Our target is a VOC domain-containing protein, with this sequence: MRARRITANLKVADVGAAKNFYSDYLGLSTEEFNMGWVARYTSPDTGANVQLVTHDATAAEDSVISVHTDDVDGAYEEARRLGYEIVHPITTEEWGVRRFLVRAPDGNVVNIVRHRD

Our starting binder is a nanobody, numbered sequentially along its chain: EVQLVESGGGLVQPGRSLTLSCAASGFTVSSYYMGWYRQAPGKQRELVAAIYSGTTYYADSVKGRFTISRDNAKNSIYLQMNSLRPEDTALYYCARASAGAGDFFNFVWGQGTQVTVSS

The predicted pose of the binder on its target:
Amino acid sequence: MRARRITANLKVADVGAAKNFYSDYLGLSTEEFNMGWVARYTSPDTGANVQLVTHDATAAEDSVISVHTDDVDGAYEEARRLGYEIVHPITTEEWGVRRFLVRAPDGNVVNIVRHRD
Amino acid sequence: EVQLVESGGGLVQPGRSLTLSCAASGFTVSSYYMGWYRQAPGKQRELVAAIYSGTTYYADSVKGRFTISRDNAKNSIYLQMNSLRPEDTALYYCARASAGAGDFFNFVWGQGTQVTVSS
């Protein structure tokens, strides 16, 4: 598979309480979106960003990064062929994104995603 | 072609109400993250309210005063703004984003509608 973009997912108890370190100290002052349980903070100058999350929307486990790829189905079949642990089966979520969660051999959970057109 | 057209802005006195509308074309609003953002002069654009699926979000500065809603039949979203204050003065934008798994991306923006709150 080929990663197009990686987004860090930082687990926090509460986005509103946690955000000032990232937005103010790290200068990630653009809140691109916030739904309460997830928000993205981005540097307006560089595009550097993080997401703050309380829990994954549909999966039982949280991922430490999201990896965007154009061929998520091929990535899923490759992960299965290589014997990696599938934490969340490949699914087209109700909001139209197709993704799966995989556990790396080091224990980190990774969200592999292709967004809708 | 995807388009968002805002309307309903204007000059109002403090304490009054306005309803902003965003008419969408080229996509179905119910399938996307939809948000209201605002930008005051010399400031960054900031999120005001968002709606996605059955969930809404409001910035602390507007919670209890503003309400986002969606009308699927009219393919539109609205922002009801009550108890308006001078600090609500801004250019208000409608935005659409594709939803990811804990991510929203590929933002499309309207041209904006001006709200001015002044005595």
């Amino acid at each position: 598979m080929r990663a197009r973009r990686i987004t860090a997912n930082l687990k926090v108890a509460d986005v509103g309480a946690a955000k000032n370190f990232y937005s103010d100290y790290l200068g990630l002052s653009t809140e691109e979106f916030n739904m309460g349980w997830v928000a993205r903070y981005t540097s307006p100058d560089t595009g550097a960003n993080v997401q703050l999350v309380t829990h994954d929307a549909t999966a039982a486990e949280d991922s430490v990064i999201s990896v965007h790829t154009d061929d998520v189905d091929g990535a899923y079949e490759e992960a299965r062929r290589l014997g990696y642990e599938i934490v969340h089966p490949i699914t087209t979520e109700e909001w139209g994104v197709r993704r799966f969660l995989v556990r790396a051999p080091d224990g980190n959970v990774v969200n592999i995603v292709r967004h809708r057109d | 072609e995807v388009q968002l057209v805002e309307s309903g802005g204007g000059l109002v006195q403090p304490g009054r109400s306005l309803t902003l509308s965003c008419a969408a074309s080229g996509f179905t609003v119910s399938s996307y993250y939809m948000g209201w953002y605002r930008q005051a002069p010399g400031k960054q654009r900031e999120l005001v309210a968002a709606i996605y699926s059955g969930t809404t979000y409001y910035a602390d500065s507007v919670k209890g005063r503003f309400t986002i809603s969606r009308d699927n039949a009219k393919n539109s979203i609205y922002l009801q703004m009550n108890s308006l204050r001078p600090e609500d003065t801004a250019l208000y934008y409608c935005a659409r984003a594709s939803a990811g798994a804990g991510d929203f991306f590929n933002f499309v923006w309207g041209q904006g509608t001006q709200v001015t709150v002044s005595s």

Nothing here is measured at the bench; every structure and every effect on binding is a computed prediction.

In round one, the combined T55L, Y57G and F104W change is predicted to hurt binding badly. All three original residues rest against the target's Met35, while binder Tyr57 also hydrogen-bonds to target Asn34 and binder Phe104 meets target Phe33. Glycine removes a ring and tryptophan enlarges one, but the variant has no reliable placement, so we cannot single out either. The starting design remains our baseline.

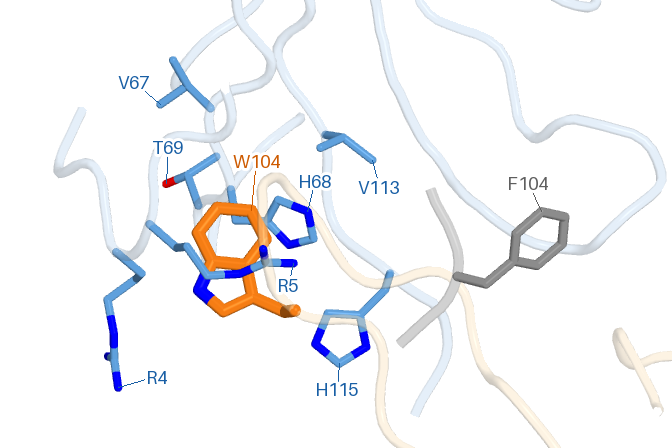
Here F104W is overlaid on the earlier pose near target His68, Val113 and His115, with the old side chain gray, the new one orange and target residues blue. Here and below, any dashes link polar atoms that lie close in one sampled model; the discussion ignores those that don't recur across predictions.

With Y33S, G100W and F104Y introduced in round two, predicted affinity falls sharply. In the baseline, binder Tyr33 and Phe104 both cover the target's Phe33 and Met35. Serine would expose some of that greasy patch, and tryptophan may crowd the binder's CDR3 loop, though without a dependable structure these are guesses.

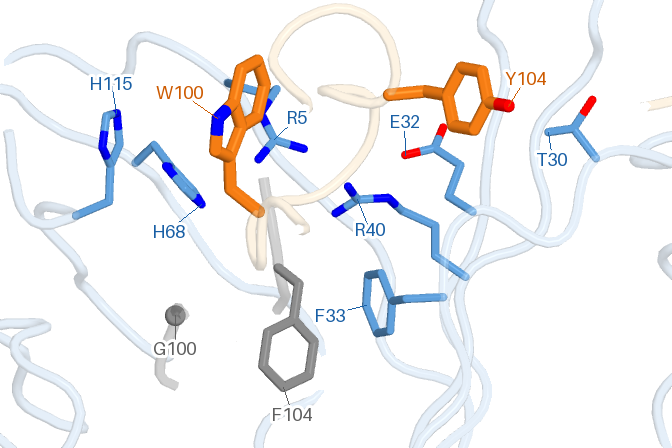
G100W and F104Y are laid onto the earlier pose, with target Phe33, Arg40 and His115.

With T55S, A99G and F105Y in round three, the binder is expected to hold the target more firmly. Its smaller Ser55 and Gly99 ease away from target Met35 and Trp95. Its Tyr105 keeps a ring against target His115 and, now carrying a hydroxyl, hydrogen-bonds to the backbone of target Arg116. Binder Tyr52 also gains a hydrogen bond to target Trp95. The replacements share the credit, and all three enter the baseline.

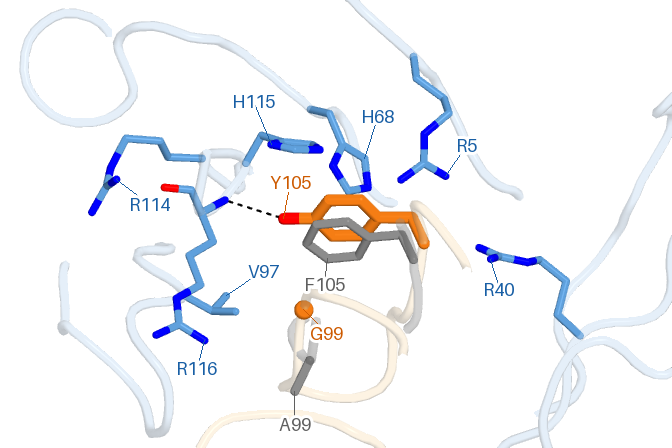
F105Y and A99G appear with target Val97, His115 and Arg116.

Round four's Y105L change is predicted to hurt binding. Leucine still lies against the target's His115 and reaches its Arg5 and His68, but the hydrogen bond to target Arg116 disappears, as does the one from binder Tyr52 to target Trp95. Nonpolar contact alone seems a poor substitute for tyrosine, which we keep.

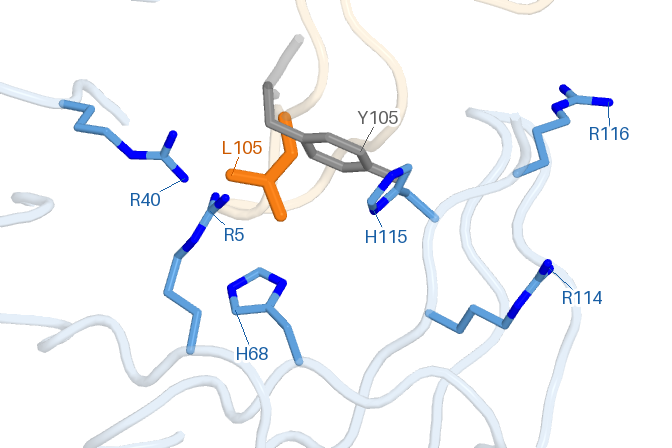
Y105L is shown among target Arg5, His68, His115 and Arg116.

With Y52F, F104A and N106R introduced in round five, modelled affinity drops steeply. Binder Phe52 lacks the hydroxyl that bonded to target Trp95, and binder Ala104 gives up target Phe33 and a backbone hydrogen bond to target Arg40. The nanobody shifts, separating its Gly102 from target Gln51 and its Asp103 from target Arg40. A new salt bridge between binder Arg106 and target Asp117 evidently cannot compensate.

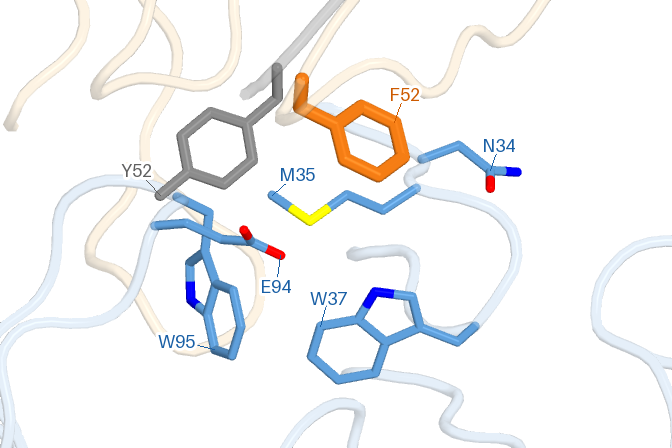
Y52F is drawn with target Met35, Glu94 and Trp95.

With T56I, F104N and N106R in round six, the binder is predicted to grip far less firmly. Its Thr56 and Asn106 only graze the target beforehand, so I suspect the polar asparagine, which replaces a ring facing target Phe33. No trustworthy arrangement emerges to confirm that.

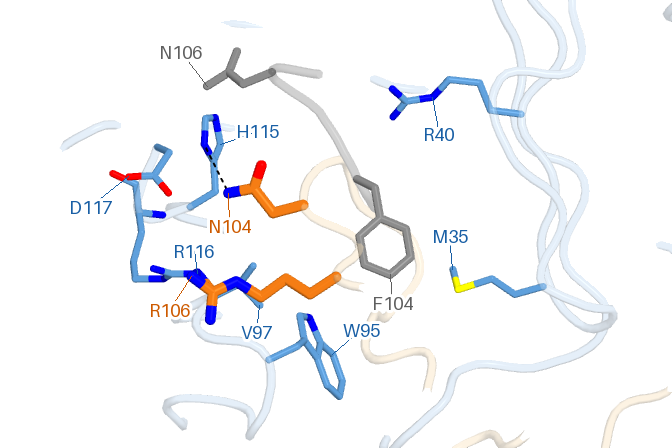
F104N and N106R appear with target Met35, Arg40 and Asp117.

Round seven's A101G change is predicted to help binding greatly. Both alanine and glycine only brush the target, so direct contacts don't explain it. Next door, however, binder Gly100 gains a backbone hydrogen bond to target Trp95, while binder Tyr52 lets go of that residue. In the nanobody's framework, Gln44 picks up target Thr30 and Pro44. Perhaps glycine's backbone freedom lets CDR3 settle more comfortably. We carry it forward.

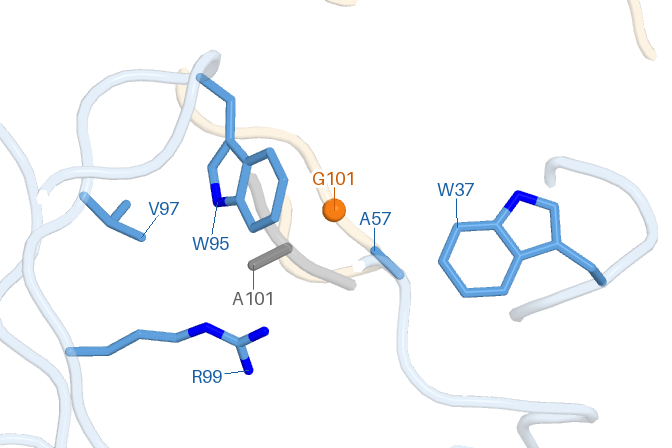
A101G is shown with target Trp37, Ala57 and Trp95.

With Y33V, G102A and Y105F introduced in round eight, computed affinity plunges. Valine offers less surface to target Phe33 and Met35, alanine stiffens the backbone that bonds to target Gln51, and phenylalanine has no hydroxyl for target Arg116. Any of these could matter, and the complex is too uncertain to tell.

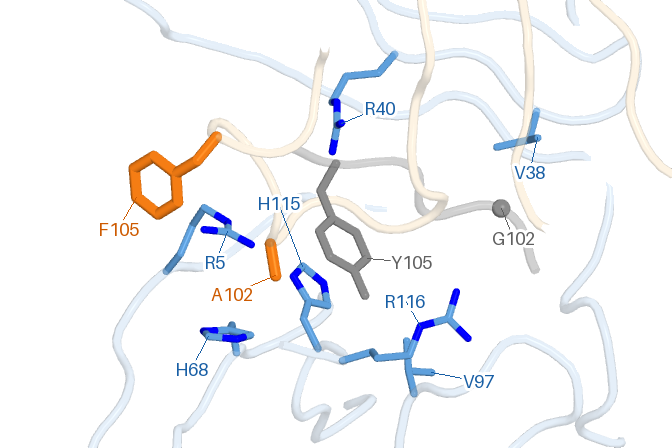
G102A and Y105F are overlaid on the earlier pose, with target Arg40, His115 and Arg116.

With Y52F, S53R and F104A in round nine, the binder is expected to hold less firmly. Its Arg53, in CDR2, forms a salt bridge to target Glu94 where serine made no lasting contact. Its Phe52 stays on target Met35, and its Ala104 keeps target Phe33 and the bond to Arg40 but no longer reaches Met35. Binder Gly100 also loses its bond to target Trp95. These losses may outweigh the new charge pair, and the baseline stands.

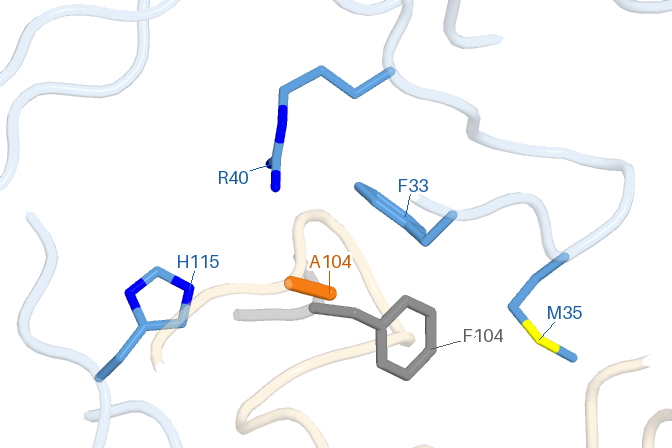
F104A is drawn with target Phe33, Met35 and Arg40.

In round ten, the T56W, F104W and Y105E change is predicted to hurt binding severely. The nanobody sits differently, with its Trp104 on target Thr30 and Glu32, away from Phe33 and Met35. Neither its Trp56 nor its Glu105 finds a steady partner, so tyrosine's hold on target His115 and Arg116 is gone. Tryptophan may be too large for phenylalanine's old place.

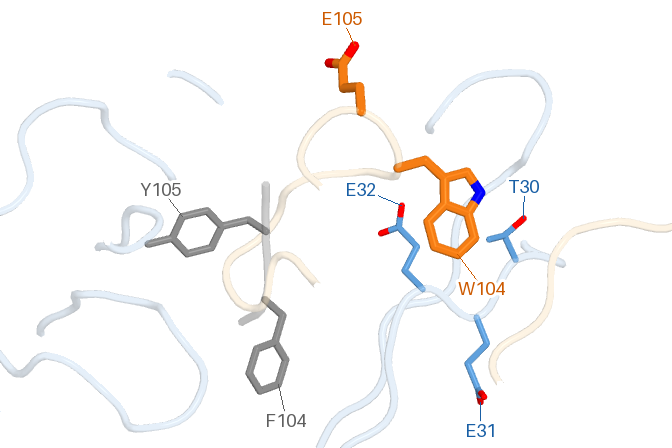
F104W and Y105E appear with target Thr30, Glu31 and Glu32, the old binder laid onto the new pose.

With S31T, Y57N and G99N introduced in round eleven, predicted affinity falls a long way, and no clear binding mode remains. Binder Ser31 and Gly99 have little contact to lose, whereas binder Tyr57 spans the target loop from Asn34 to Gly36. Asparagine can hydrogen-bond, but probably cannot cover that stretch.

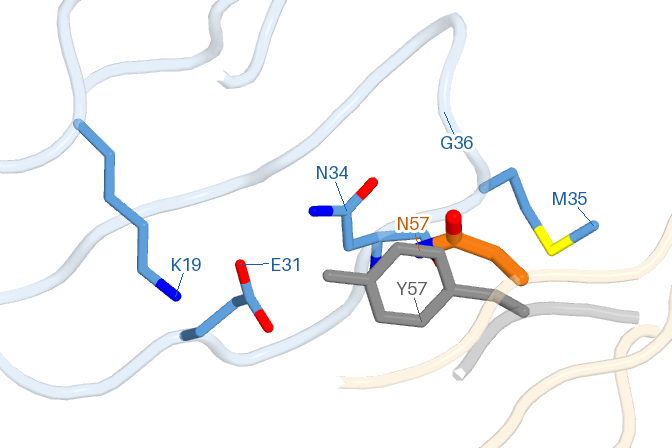
Y57N is shown with target Asn34, Met35 and Gly36.

With Y57A, G101E and F107Y in round twelve, the modelled hold is far weaker. Alanine strips the ring from that same target loop, glutamate adds bulk and charge where even alanine is disfavored, and tyrosine brings a hydroxyl toward target Phe33. The placement is unresolved, and so is the blame.

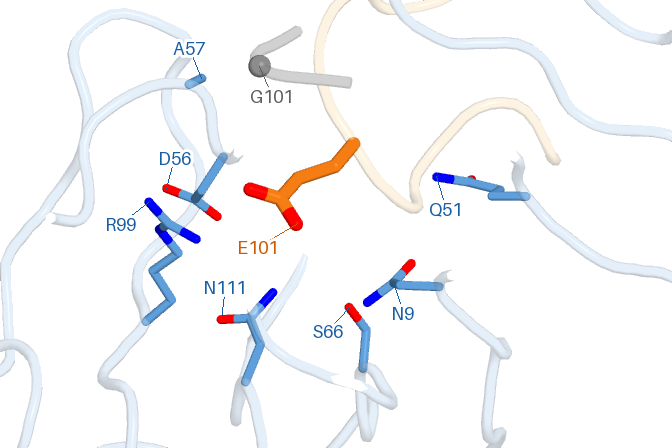
G101E is laid onto the earlier pose, with target Gln51, Asp56 and Arg99.

Round thirteen's S31T, Y33K and G100D change is predicted to damage binding heavily. Lysine puts a charge in the binder's CDR1 where a ring covers target Phe33 and Met35, and aspartate may distort the backbone that bonds to target Trp95. Both are inferences from the baseline, since the variant finds no convincing fit.

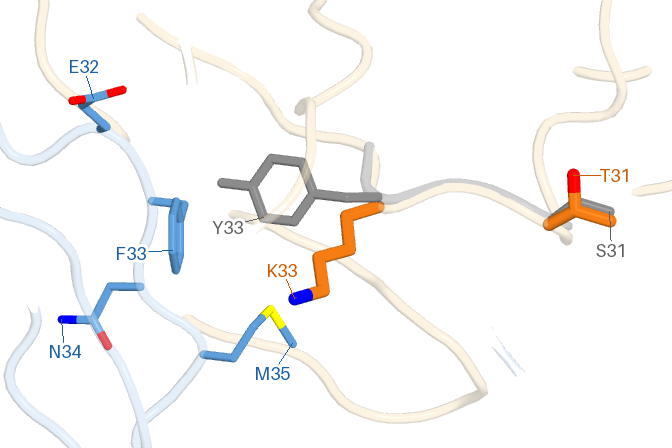
Y33K and S31T are overlaid on the earlier pose, with target Phe33 and Met35.

With D103Q, Y105N and F107R introduced in round fourteen, expected affinity falls sharply. Glutamine cannot keep binder Asp103's salt bridge to target Arg40, and the other replacements remove rings from target His115 and Phe33. Again, we have no reliable structure to separate the effects.

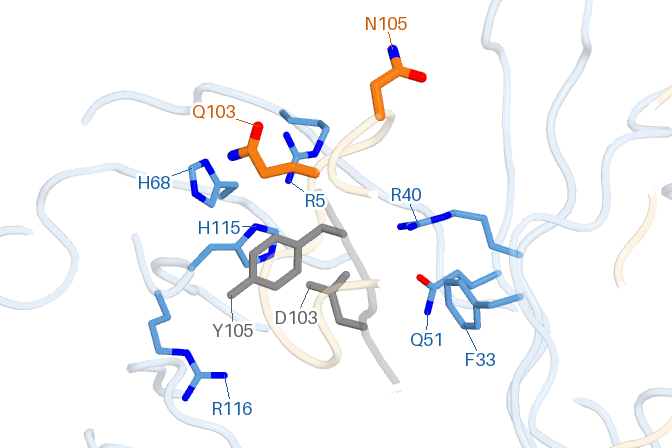
D103Q and Y105N are laid onto the earlier pose, with target Arg40, His115 and Arg116.

With S53R, G102V and F104I in round fifteen, the binder is predicted to hold more firmly. Its Arg53 pairs with target Glu94, and its Val102 leans on target Trp37 while keeping the backbone bond to Gln51. Its Ile104 preserves phenylalanine's contacts with target Phe33, Met35 and Arg40, so a ring appears dispensable there. Binder Asp103 moves from target His115 to Asn111 and Val113. All three replacements join the baseline, their individual shares unknown.

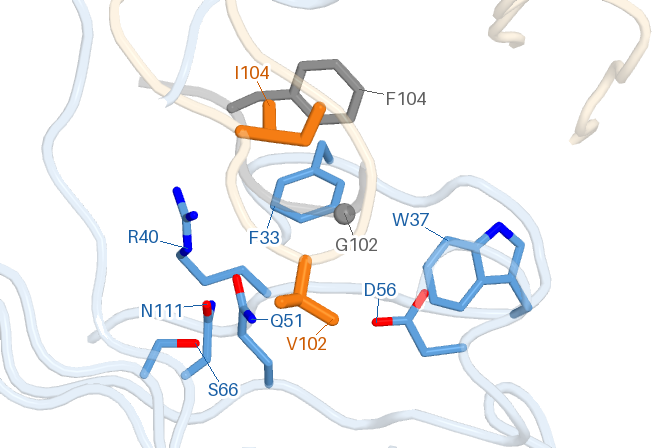
G102V and F104I appear with target Phe33, Trp37, Arg40 and Gln51.

Round sixteen's Y105S change is predicted to hurt binding greatly. Serine still touches target His115, but loses Val97 and the bond to Arg116. Nearby, binder Gly100 and Val102 release target Trp95 and Trp37, although the loop picks up other contacts. Tyrosine's length and hydroxyl may therefore help position all of CDR3, and it stays.

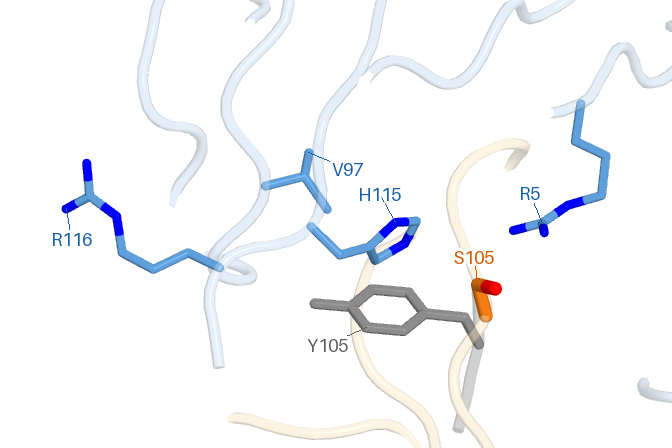
Y105S is drawn with target Val97, His115 and Arg116.

Our best design, then, comes from round fifteen. It carries S53R, T55S, A99G, A101G, G102V, F104I and F105Y, and is predicted to bind far better than the start, with a confidently modelled interface.

Here is its sequence: EVQLVESGGGLVQPGRSLTLSCAASGFTVSSYYMGWYRQAPGKQRELVAAIYRGSTYYADSVKGRFTISRDNAKNSIYLQMNSLRPEDTALYYCARASGGGVDIYNFVWGQGTQVTVSS

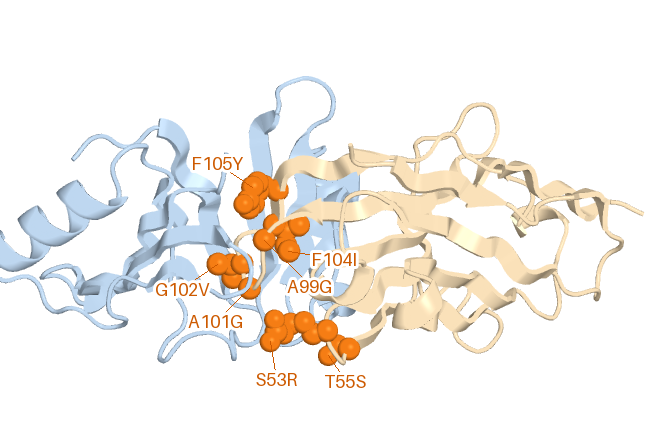
The whole complex shows the target pale blue, the binder pale orange, and side chains that differ from the start as orange spheres.

So what does this target want? The predictions favor nonpolar cover over its Phe33 to Met35 stretch, supplied by binder Tyr33, Leu47, Tyr52, Tyr57 and Phe107, with isoleucine or phenylalanine at binder position 104. They favor CDR3 backbone hydrogen bonds to target Trp95, Gln51 and Arg40. The clearest preferences, each isolated by a single replacement, are glycine at binder position 101 and tyrosine at 105, the latter reaching target His115 and Arg116. Binder Arg53 opposite target Glu94 and binder Val102 against target Trp37 look useful too, though only tested in combination.

The predictions argue against trading binder Tyr105 for leucine or serine. More tentatively, since those replacements come in groups, they argue against removing the binder's rings at 33 and 57, charging its CDR3 glycines, or making its position 104 tiny, polar or oversized.